# Editing a nanobody against a RES domain protein

The target was a RES domain-containing protein from Cytophagales.

Target sequence: MILFRITLKDYAKTLYAPGVPGRWNRRGELVIYCAENIAVAALENMAHRMGQGGLGGDFACMQIQIPDDVSIQAVSIGSLPPDWGLPSSYAVTQPMGSAWYRNNSALLLKVPAATCPGQFNFVINSMHQDFKRVEIIGTTPFMFDPRFKSIDEELVRISKKPKK

Starting nanobody, numbered sequentially along the chain: QVQLVESGGGLVQPGGSLRLSCAASGFTLSRSPVNWYRQVPGQGLEWVTSIFSPRDLKYADSVKGRFTVSRDNPKSTVSLQMNSLKPEDTGVYYCMAFELGETITPHWGQGTQVTVSS

Co-folded model of the target and the binder:
């Protein structure tokens, strides 16, 4: 199957697991977040980068090939609290991710996408034995729509105004 | 049917100790990651500790050095030893275990009250 990850062009050549905490991983857990499609990948990037001048970069969309026979564990939305999409819910989502990561029997964790209900993200365990079978098979230039860039720039400008 | 039951809560003075226990029935805790959470009055649910294996333990910064989590696989129990208790530790303590299959399924206990008061 093909997964998608949007990143700055200079970082699109490698599958780097930064160990930075996220919704489904604790600090030091070496995972890579991918989306099931490009639209979800774009929404994840906007959620992460908006308001910081982050949409103006030179991006690439990575096409990441996953062998069809890899192991996948899943999180069902029905097992999550109603507010699981909020950052305050990391107390529940991070331990679920840690359970998957440390058990290390599955390459992938399939999770609901908080930014796009009904869609999914996939988290890759870079320490799993099948990680060597994960390949970047292509990259394409990616640009955020100029209207989103304009909003981002305005949010940055507003945050630099004197208080009051 | 899968069931987790916490016990060992109660009232204790500041500086005191309590030992909580989490017992499982309907599935085996031996390979299941187990977590402790607490619900402090006026605050949301707070993660306290996780045990994945005897050498793979994690603690919240607020409890490091005071709390110790351990597993007794023959008894299918997990214990939380709480030392040097503070009023801020007051709350309902829950154990939660993950059943690891194609889907990761959380199982919650009903909670046990811990009150630290002078």
């Amino acid at each position: 199957m093909i997964l998608f990850r949007i990143t700055l062009k200079d970082y699109a050549k490698t599958l780097y697991a930064p160990g930075v905490p996220g919704r489904w991983n604790r600090r030091g857990e070496l995972v890579i977040y991918c989306a099931e499609n490009i639209a979800v990948a774009a929404l994840e990037n906007m959620a992460h980068r908006m308001g910081q001048g982050g949409l103006g970069g030179d991006f690439a969309c990575m096409q990441i090939q996953i062998p069809d026979d890899v192991s996948i564990q899943a999180v069902s939305i029905g097992s999550l609290p109603p507010d699981w999409g909020l950052p305050s819910s990391y107390a529940v989502t991070q331990p679920m991710g840690s359970a998957w990561y440390r058990n290390n029997s599955a390459l992938l964790l399939k999770v609901p996408a908080a930014t796009c209900p009904g869609q999914f993200n996939f988290v890759i365990n870079s320490m799993h034995q099948d990680f060597k079978r994960v390949e970047i098979i292509g990259t394409t230039p990616f640009m955020f729509d100029p209207r989103f860039k304009s909003i981002d720039e305005e949010l940055v400008r507003i945050s630099k105004k004197p208080k009051k | 049917q899968v069931q987790l039951v916490e016990s060992g809560g109660g009232l204790v003075q500041p500086g005191g100790s309590l030992r909580l226990s989490c017992a499982a029935s309907g599935f085996t805790l031996s390979r299941s990651p187990v977590n402790w959470y607490r619900q402090v009055p006026g605050q949301g649910l707070e993660w306290v500790t996780s045990i994945f294996s005897p050498r793979d333990l994690k603690y919240a910064d607020s409890v490091k050095g005071r709390f110790t989590v351990s597993r007794d696989n023959p008894k299918s129990t997990v214990s939380l030893q709480m030392n040097s208790l503070k009023p801020e530790d007051t709350g309902v303590y829950y154990c939660m275990a993950f059943e690891l299959g194609e889907t990761i399924t959380p199982h919650w206990g009903q909670g046990t009250q811990v009150t630290v008061s002078s």

All structures and binding effects described here were computed, and none was measured.

## Trial 1: Asn35Asp

In the binder's CDR1, Asn35, which only grazed target Arg26 and Pro95, became aspartate. The ranking hardly moved, and the starting design remained the incumbent. Asp35 formed a salt bridge with target Arg26, but losses elsewhere, including binder Tyr37's hydrogen bond to the target's Ala91 backbone, may have cancelled the gain.

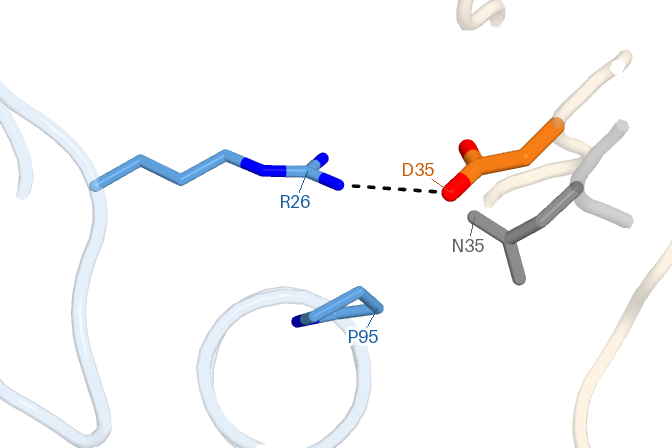
Asn35Asp beside target Arg26 and Pro95, with the old side chain gray, the new one orange and target residues blue. Only one of the repeated predictions is pictured each time, with dashes for its possible hydrogen bonds; only those that persist from model to model count as bonds in the text.

## Trial 2: Gly101Pro

Proline replaced Gly101 in CDR3, whose backbone hydrogen-bonded to target Gln73. Predicted affinity decreased sharply. The complex could not be modelled reliably, so contacts offered no explanation, though proline's rigid ring and missing amide hydrogen may have been incompatible with this loop.

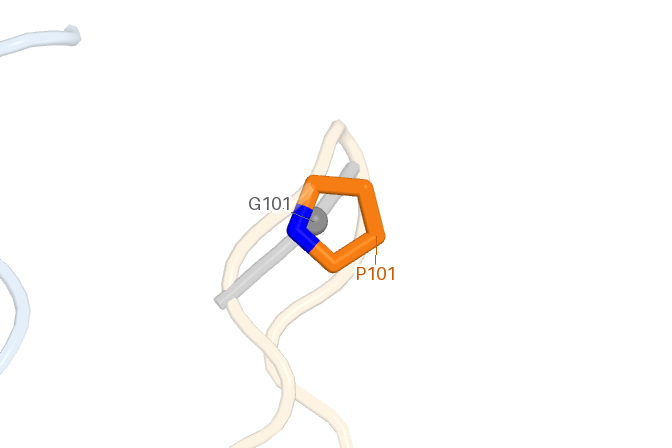
Gly101Pro, with no target residue near enough to be drawn.

## Trial 3: Ser50Gly, Phe52Val and Ile104Phe

In CDR2, Ser50 hydrogen-bonded to target Arg26, and Phe52 rested against target Ser98 and Arg102. In CDR3, Ile104 touched target Gln73 and Trp100 and paired its backbone with target Ala74. Changing them to glycine, valine and phenylalanine left the design far behind in the prediction. No dependable binding arrangement emerged, and no single edit could be blamed.

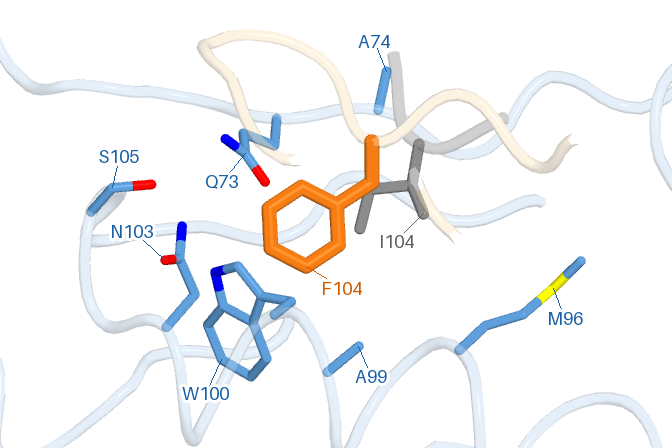
Ile104Phe among target residues including Gln73, Ala74 and Trp100.

## Trial 4: Phe98Pro, Glu102Asp and Ile104Val

These edits all fell in CDR3, where Phe98 lay against the target's helical Pro95, Met96 and Ala99, while Glu102 and Ile104 made backbone hydrogen bonds with target Ala74. The variant ranked far lower than the incumbent. Its placement on the target was uncertain; proline may have distorted the loop, but its effect was not isolated.

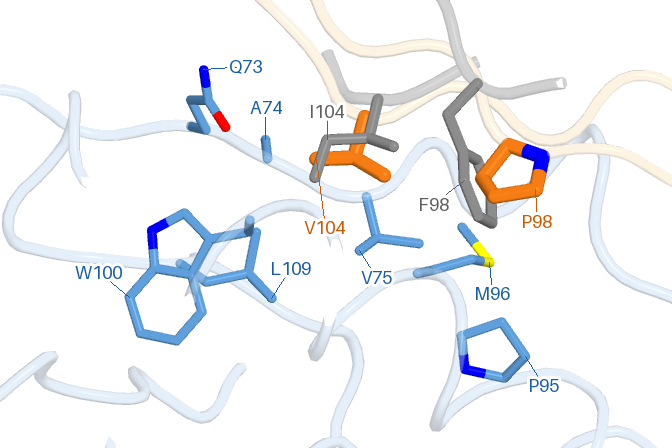
Ile104Val and Phe98Pro near target Gln73, Ala74, Pro95, Met96 and Trp100.

## Trial 5: Ser50Ala, Phe52Gly and Asp56Asn

This trial trimmed Ser50 and Phe52, the CDR2 partners of target Arg26, Ser98 and Arg102, and neutralized binder Asp56, which formed a salt bridge with Arg102. Together the edits were predicted to diminish binding. Ala50 and Gly52 made no lasting contact, and Asn56 only brushed the target's Arg102, suggesting that the hold on the arginines mattered.

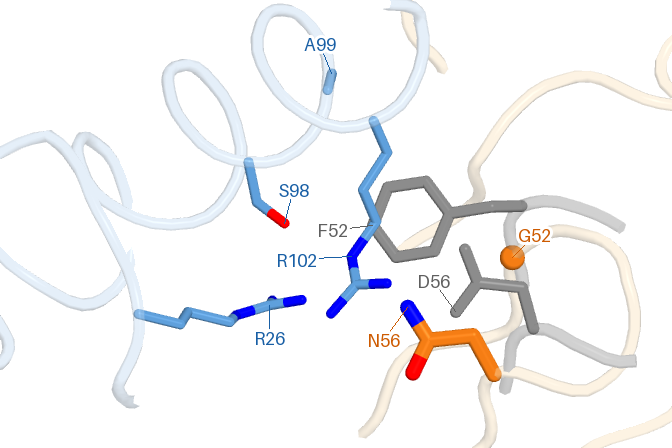
Phe52Gly and Asp56Asn with target Arg26, Ser98, Ala99 and Arg102.

## Trial 6: Pro106Ala

Alanine replaced Pro106, a CDR3 residue resting against target Ser79. The design came out ahead in the prediction and became the incumbent. Ala106 kept that contact and added a backbone hydrogen bond to Ser79, plausibly because removing the proline ring freed an amide hydrogen or relaxed the backbone. Binder Tyr37, Lys58 and Thr103 also gained contacts with target Val92, Arg26 and Ser76, respectively.

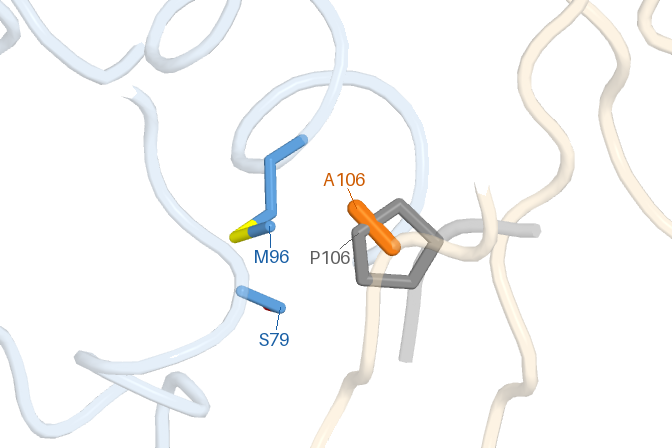
Pro106Ala beside target Ser79 and Met96.

## Trial 7: Phe98Ile

Binder Phe98, lying against target Pro95, Met96 and Ala99, became isoleucine. Predicted affinity increased, and the edit was carried forward. Ile98 touched the same residues, while binder Asn35, Leu100 and Ala106 gained contacts along that helix. A smaller hydrophobic side chain probably let its neighbors settle closer.

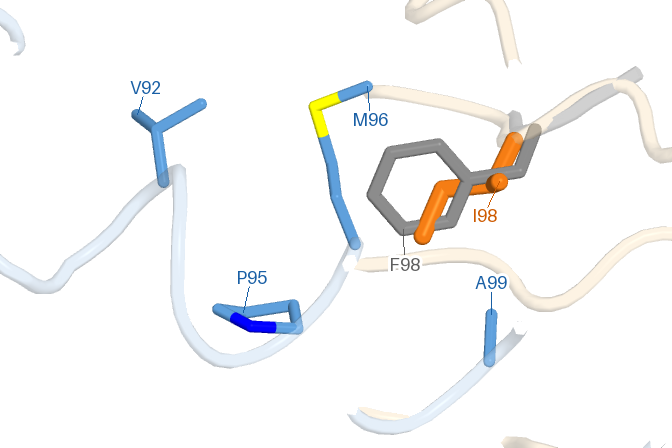
Phe98Ile with target Val92, Pro95, Met96 and Ala99.

## Trial 8: Thr103Ile

In CDR3, Thr103 touched target Ser76 and was exchanged for isoleucine. The variant ranked about level with the incumbent and was not kept. Ile103 made the same contact, suggesting that the threonine hydroxyl contributed little.

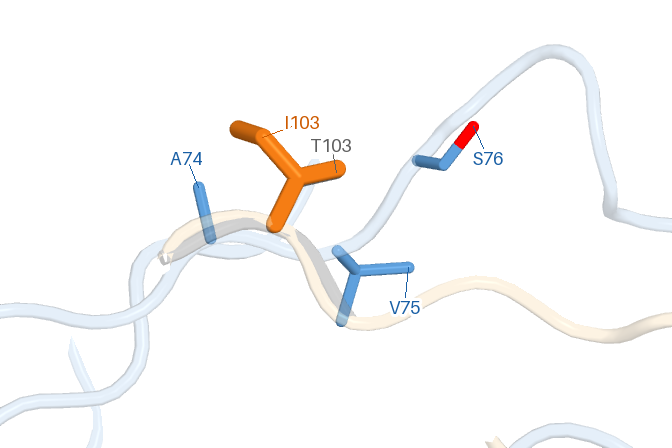
Thr103Ile alongside target Ala74, Val75 and Ser76.

## Trial 9: Leu100His

Histidine took the place of CDR3's Leu100, which leaned on target Ala99 and Asn103. This design ranked lower. Both contacts persisted and so did not explain the drop; a polar ring may have suited the surface around Ala99 less well than leucine.

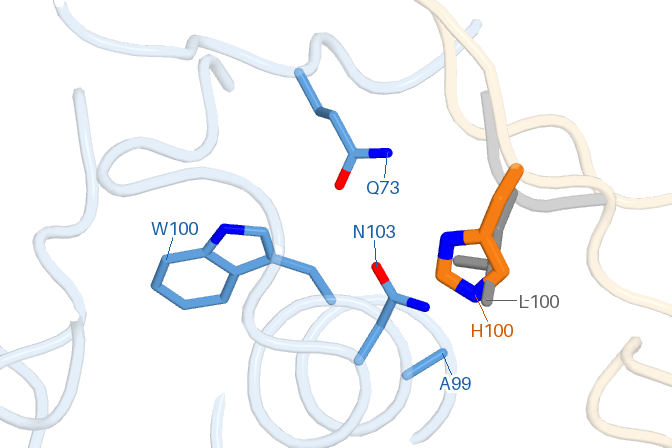
Leu100His near target Gln73, Ala99, Trp100 and Asn103.

## Trial 10: Phe52Leu, Ile98Tyr and Gly101Tyr

Binder Phe52, against target Ser98 and Arg102, became leucine. Tyrosines replaced binder Ile98, on the target helix, and Gly101, bonded to target Gln73. The combination was predicted to diminish binding greatly. Tyr98 hydrogen-bonded to the target's Pro95 backbone, but Leu52 lost target Ser98, Tyr101 lost the Gln73 bond, and binder Ser50 and Ile104 released target Arg26 and Trp100. Added bulk may have shifted the interface, although the edits could not be judged separately.

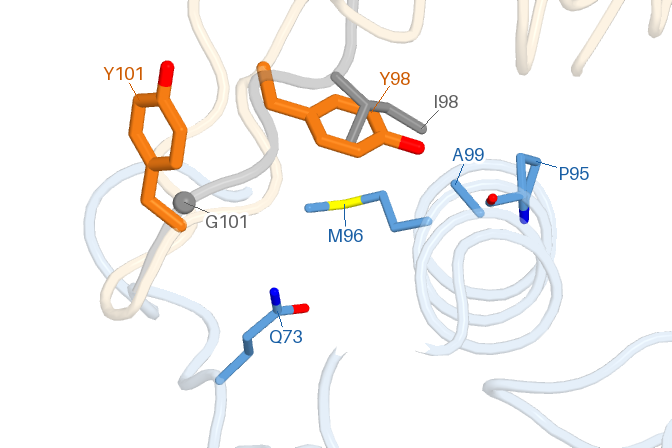
Ile98Tyr and Gly101Tyr with target Gln73, Pro95, Met96 and Ala99.

## Trial 11: Ser32Ala, Lys58Glu and Thr103Ile

Ser32 in CDR1 had no consistent partner, Lys58 in CDR2 touched target Arg26 and sat near the equally positive target Arg102, and binder Thr103 met target Ser76. With alanine, glutamate and isoleucine in their places, the design ranked higher, and all three edits entered the incumbent. Glu58 formed salt bridges with both arginines, while Ala32 and Ile103 found no new partners. Turning repulsion into attraction was the likeliest cause, since Thr103Ile alone had been neutral, but Lys58Glu was not tested by itself.

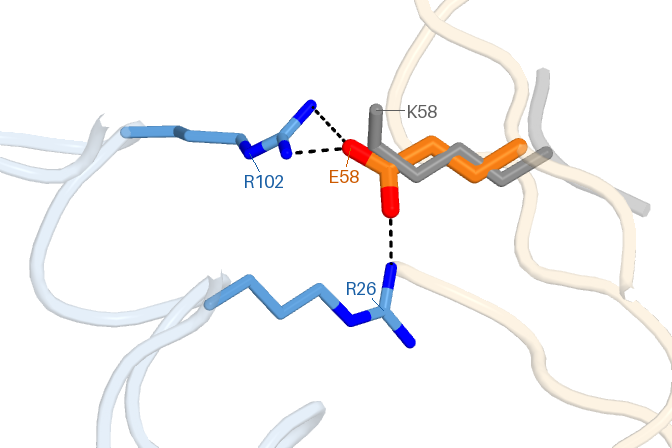
Lys58Glu with target Arg26 and Arg102.

## Trial 12: Asn35Asp

Aspartate again replaced binder Asn35, which now rested against target Pro95. This time predicted affinity decreased. Asp35 kept that contact and formed a salt bridge with target Arg26, so the contacts did not account for the loss. With binder Glu58 already engaging Arg26, another carboxylate may not have repaid the cost of shedding its water.

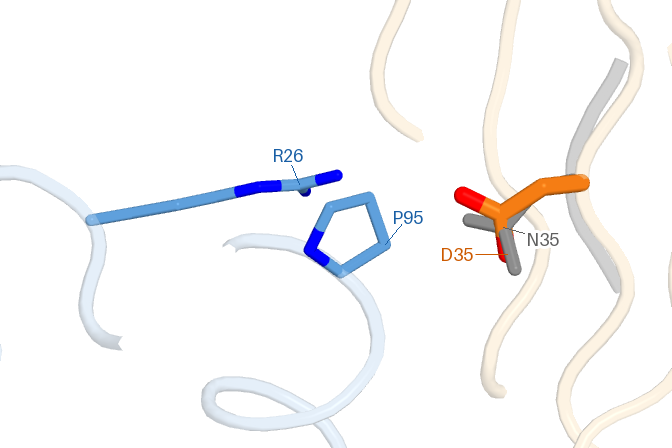
Asn35Asp near target Arg26 and Pro95.

## Trial 13: Asn35Arg

The same asparagine, next to target Pro95, became arginine. The variant came out behind in the prediction. Arg35 hydrogen-bonded to the target's Ala91 backbone but brought positive charge near target Arg26, which lost its contacts with binder Trp47 and Ser50. Repulsion and crowding were plausible causes.

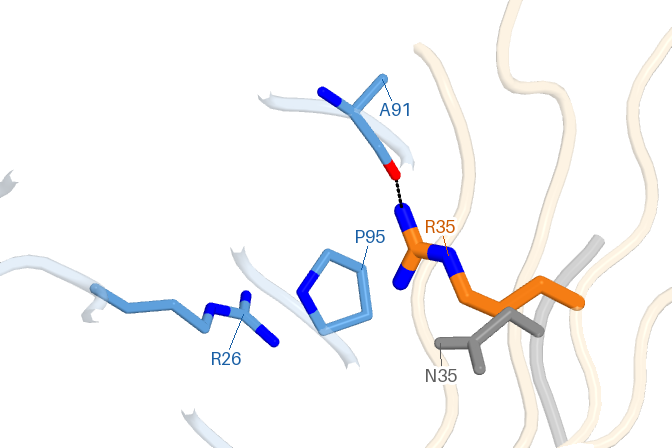
Asn35Arg with target Arg26, Ala91 and Pro95.

## Trial 14: Glu102Met

Methionine replaced binder Glu102, whose backbone paired with target Ala74. Predicted affinity was essentially unchanged, and the incumbent stayed. The hydrogen bond survived, as might be expected of an interaction that did not involve the side chain.

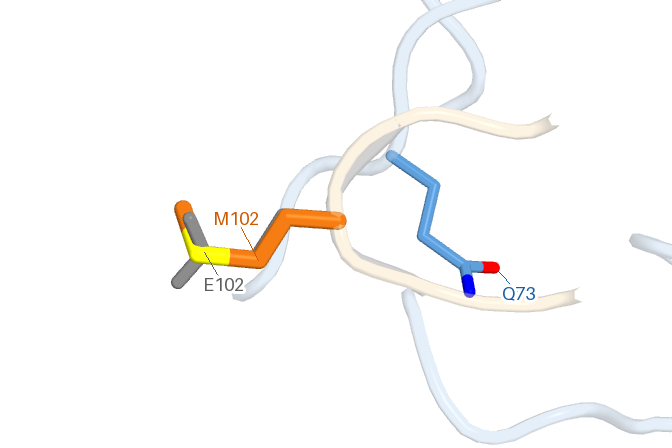
Glu102Met beside target Gln73.

## Trial 15: Thr105Val

Thr105 in CDR3, touching target Ser76, became the similarly shaped valine. The two designs ranked about equally, so threonine was retained. Val105 only skimmed target Ser76, Ser79 and Met96, suggesting that little depended on the original contact.

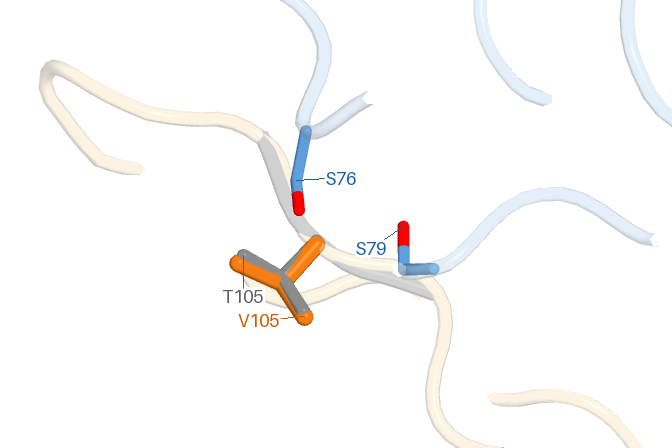
Thr105Val near target Ser76 and Ser79.

## Trial 16: Ile104Trp

Tryptophan replaced binder Ile104, which nestled against target Gln73 and Trp100 and now paired its backbone with target Ala74 and Ser76. The edit was predicted to diminish binding. Trp104 kept those interactions, hydrogen-bonded to Gln73 and reached target Ala99 and Asn103, but binder Ile98 and Leu100 lost Ala99. The large ring apparently gained contacts at its neighbors' expense.

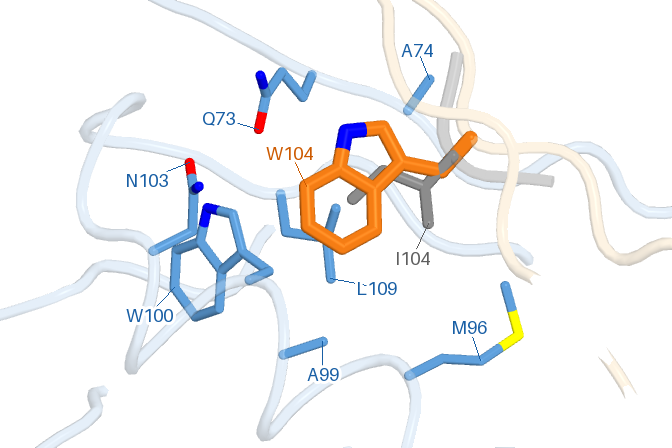
Ile104Trp among target residues including Gln73, Ala99, Trp100 and Asn103.

## The final design

The best design, from trial 11, carried Ser32Ala, Lys58Glu, Phe98Ile, Thr103Ile and Pro106Ala. It ranked far higher than the start, and its interface was predicted with confidence.

Final sequence: QVQLVESGGGLVQPGGSLRLSCAASGFTLSRAPVNWYRQVPGQGLEWVTSIFSPRDLEYADSVKGRFTVSRDNPKSTVSLQMNSLKPEDTGVYYCMAIELGEIITAHWGQGTQVTVSS

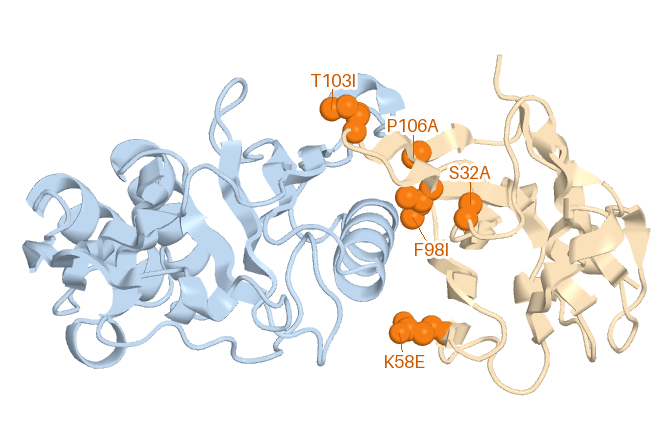
The final complex, with the target pale blue, the binder pale orange and side chains that differ from the start as orange spheres.

## What this target wants from a binder

Around target Arg26 and Arg102, the predictions favored acidic side chains at binder positions 56 and 58, accompanied by Ser50's hydroxyl and the aromatic Trp47 and Phe52. Binder position 35 was best left neutral: aspartate brought no gain or did harm, and arginine ranked lower.

Along the target helix from Pro95 to Asn103, they favored medium-sized aliphatic residues: binder Ile98, Leu100 and Ile104 outranked phenylalanine, histidine and tryptophan, respectively. Framework Tyr37 and Trp108 added hydrogen bonds to the target's backbone at Ala91 and Ser79.

From target Gln73 to Ser79, the modelled interface relied on backbone hydrogen bonds from binder positions 101, 102, 104 and 106, while the side chains at 102, 103 and 105 tolerated the single edits tried. The predictions favored glycine at 101, alanine at 106, and avoiding proline at both.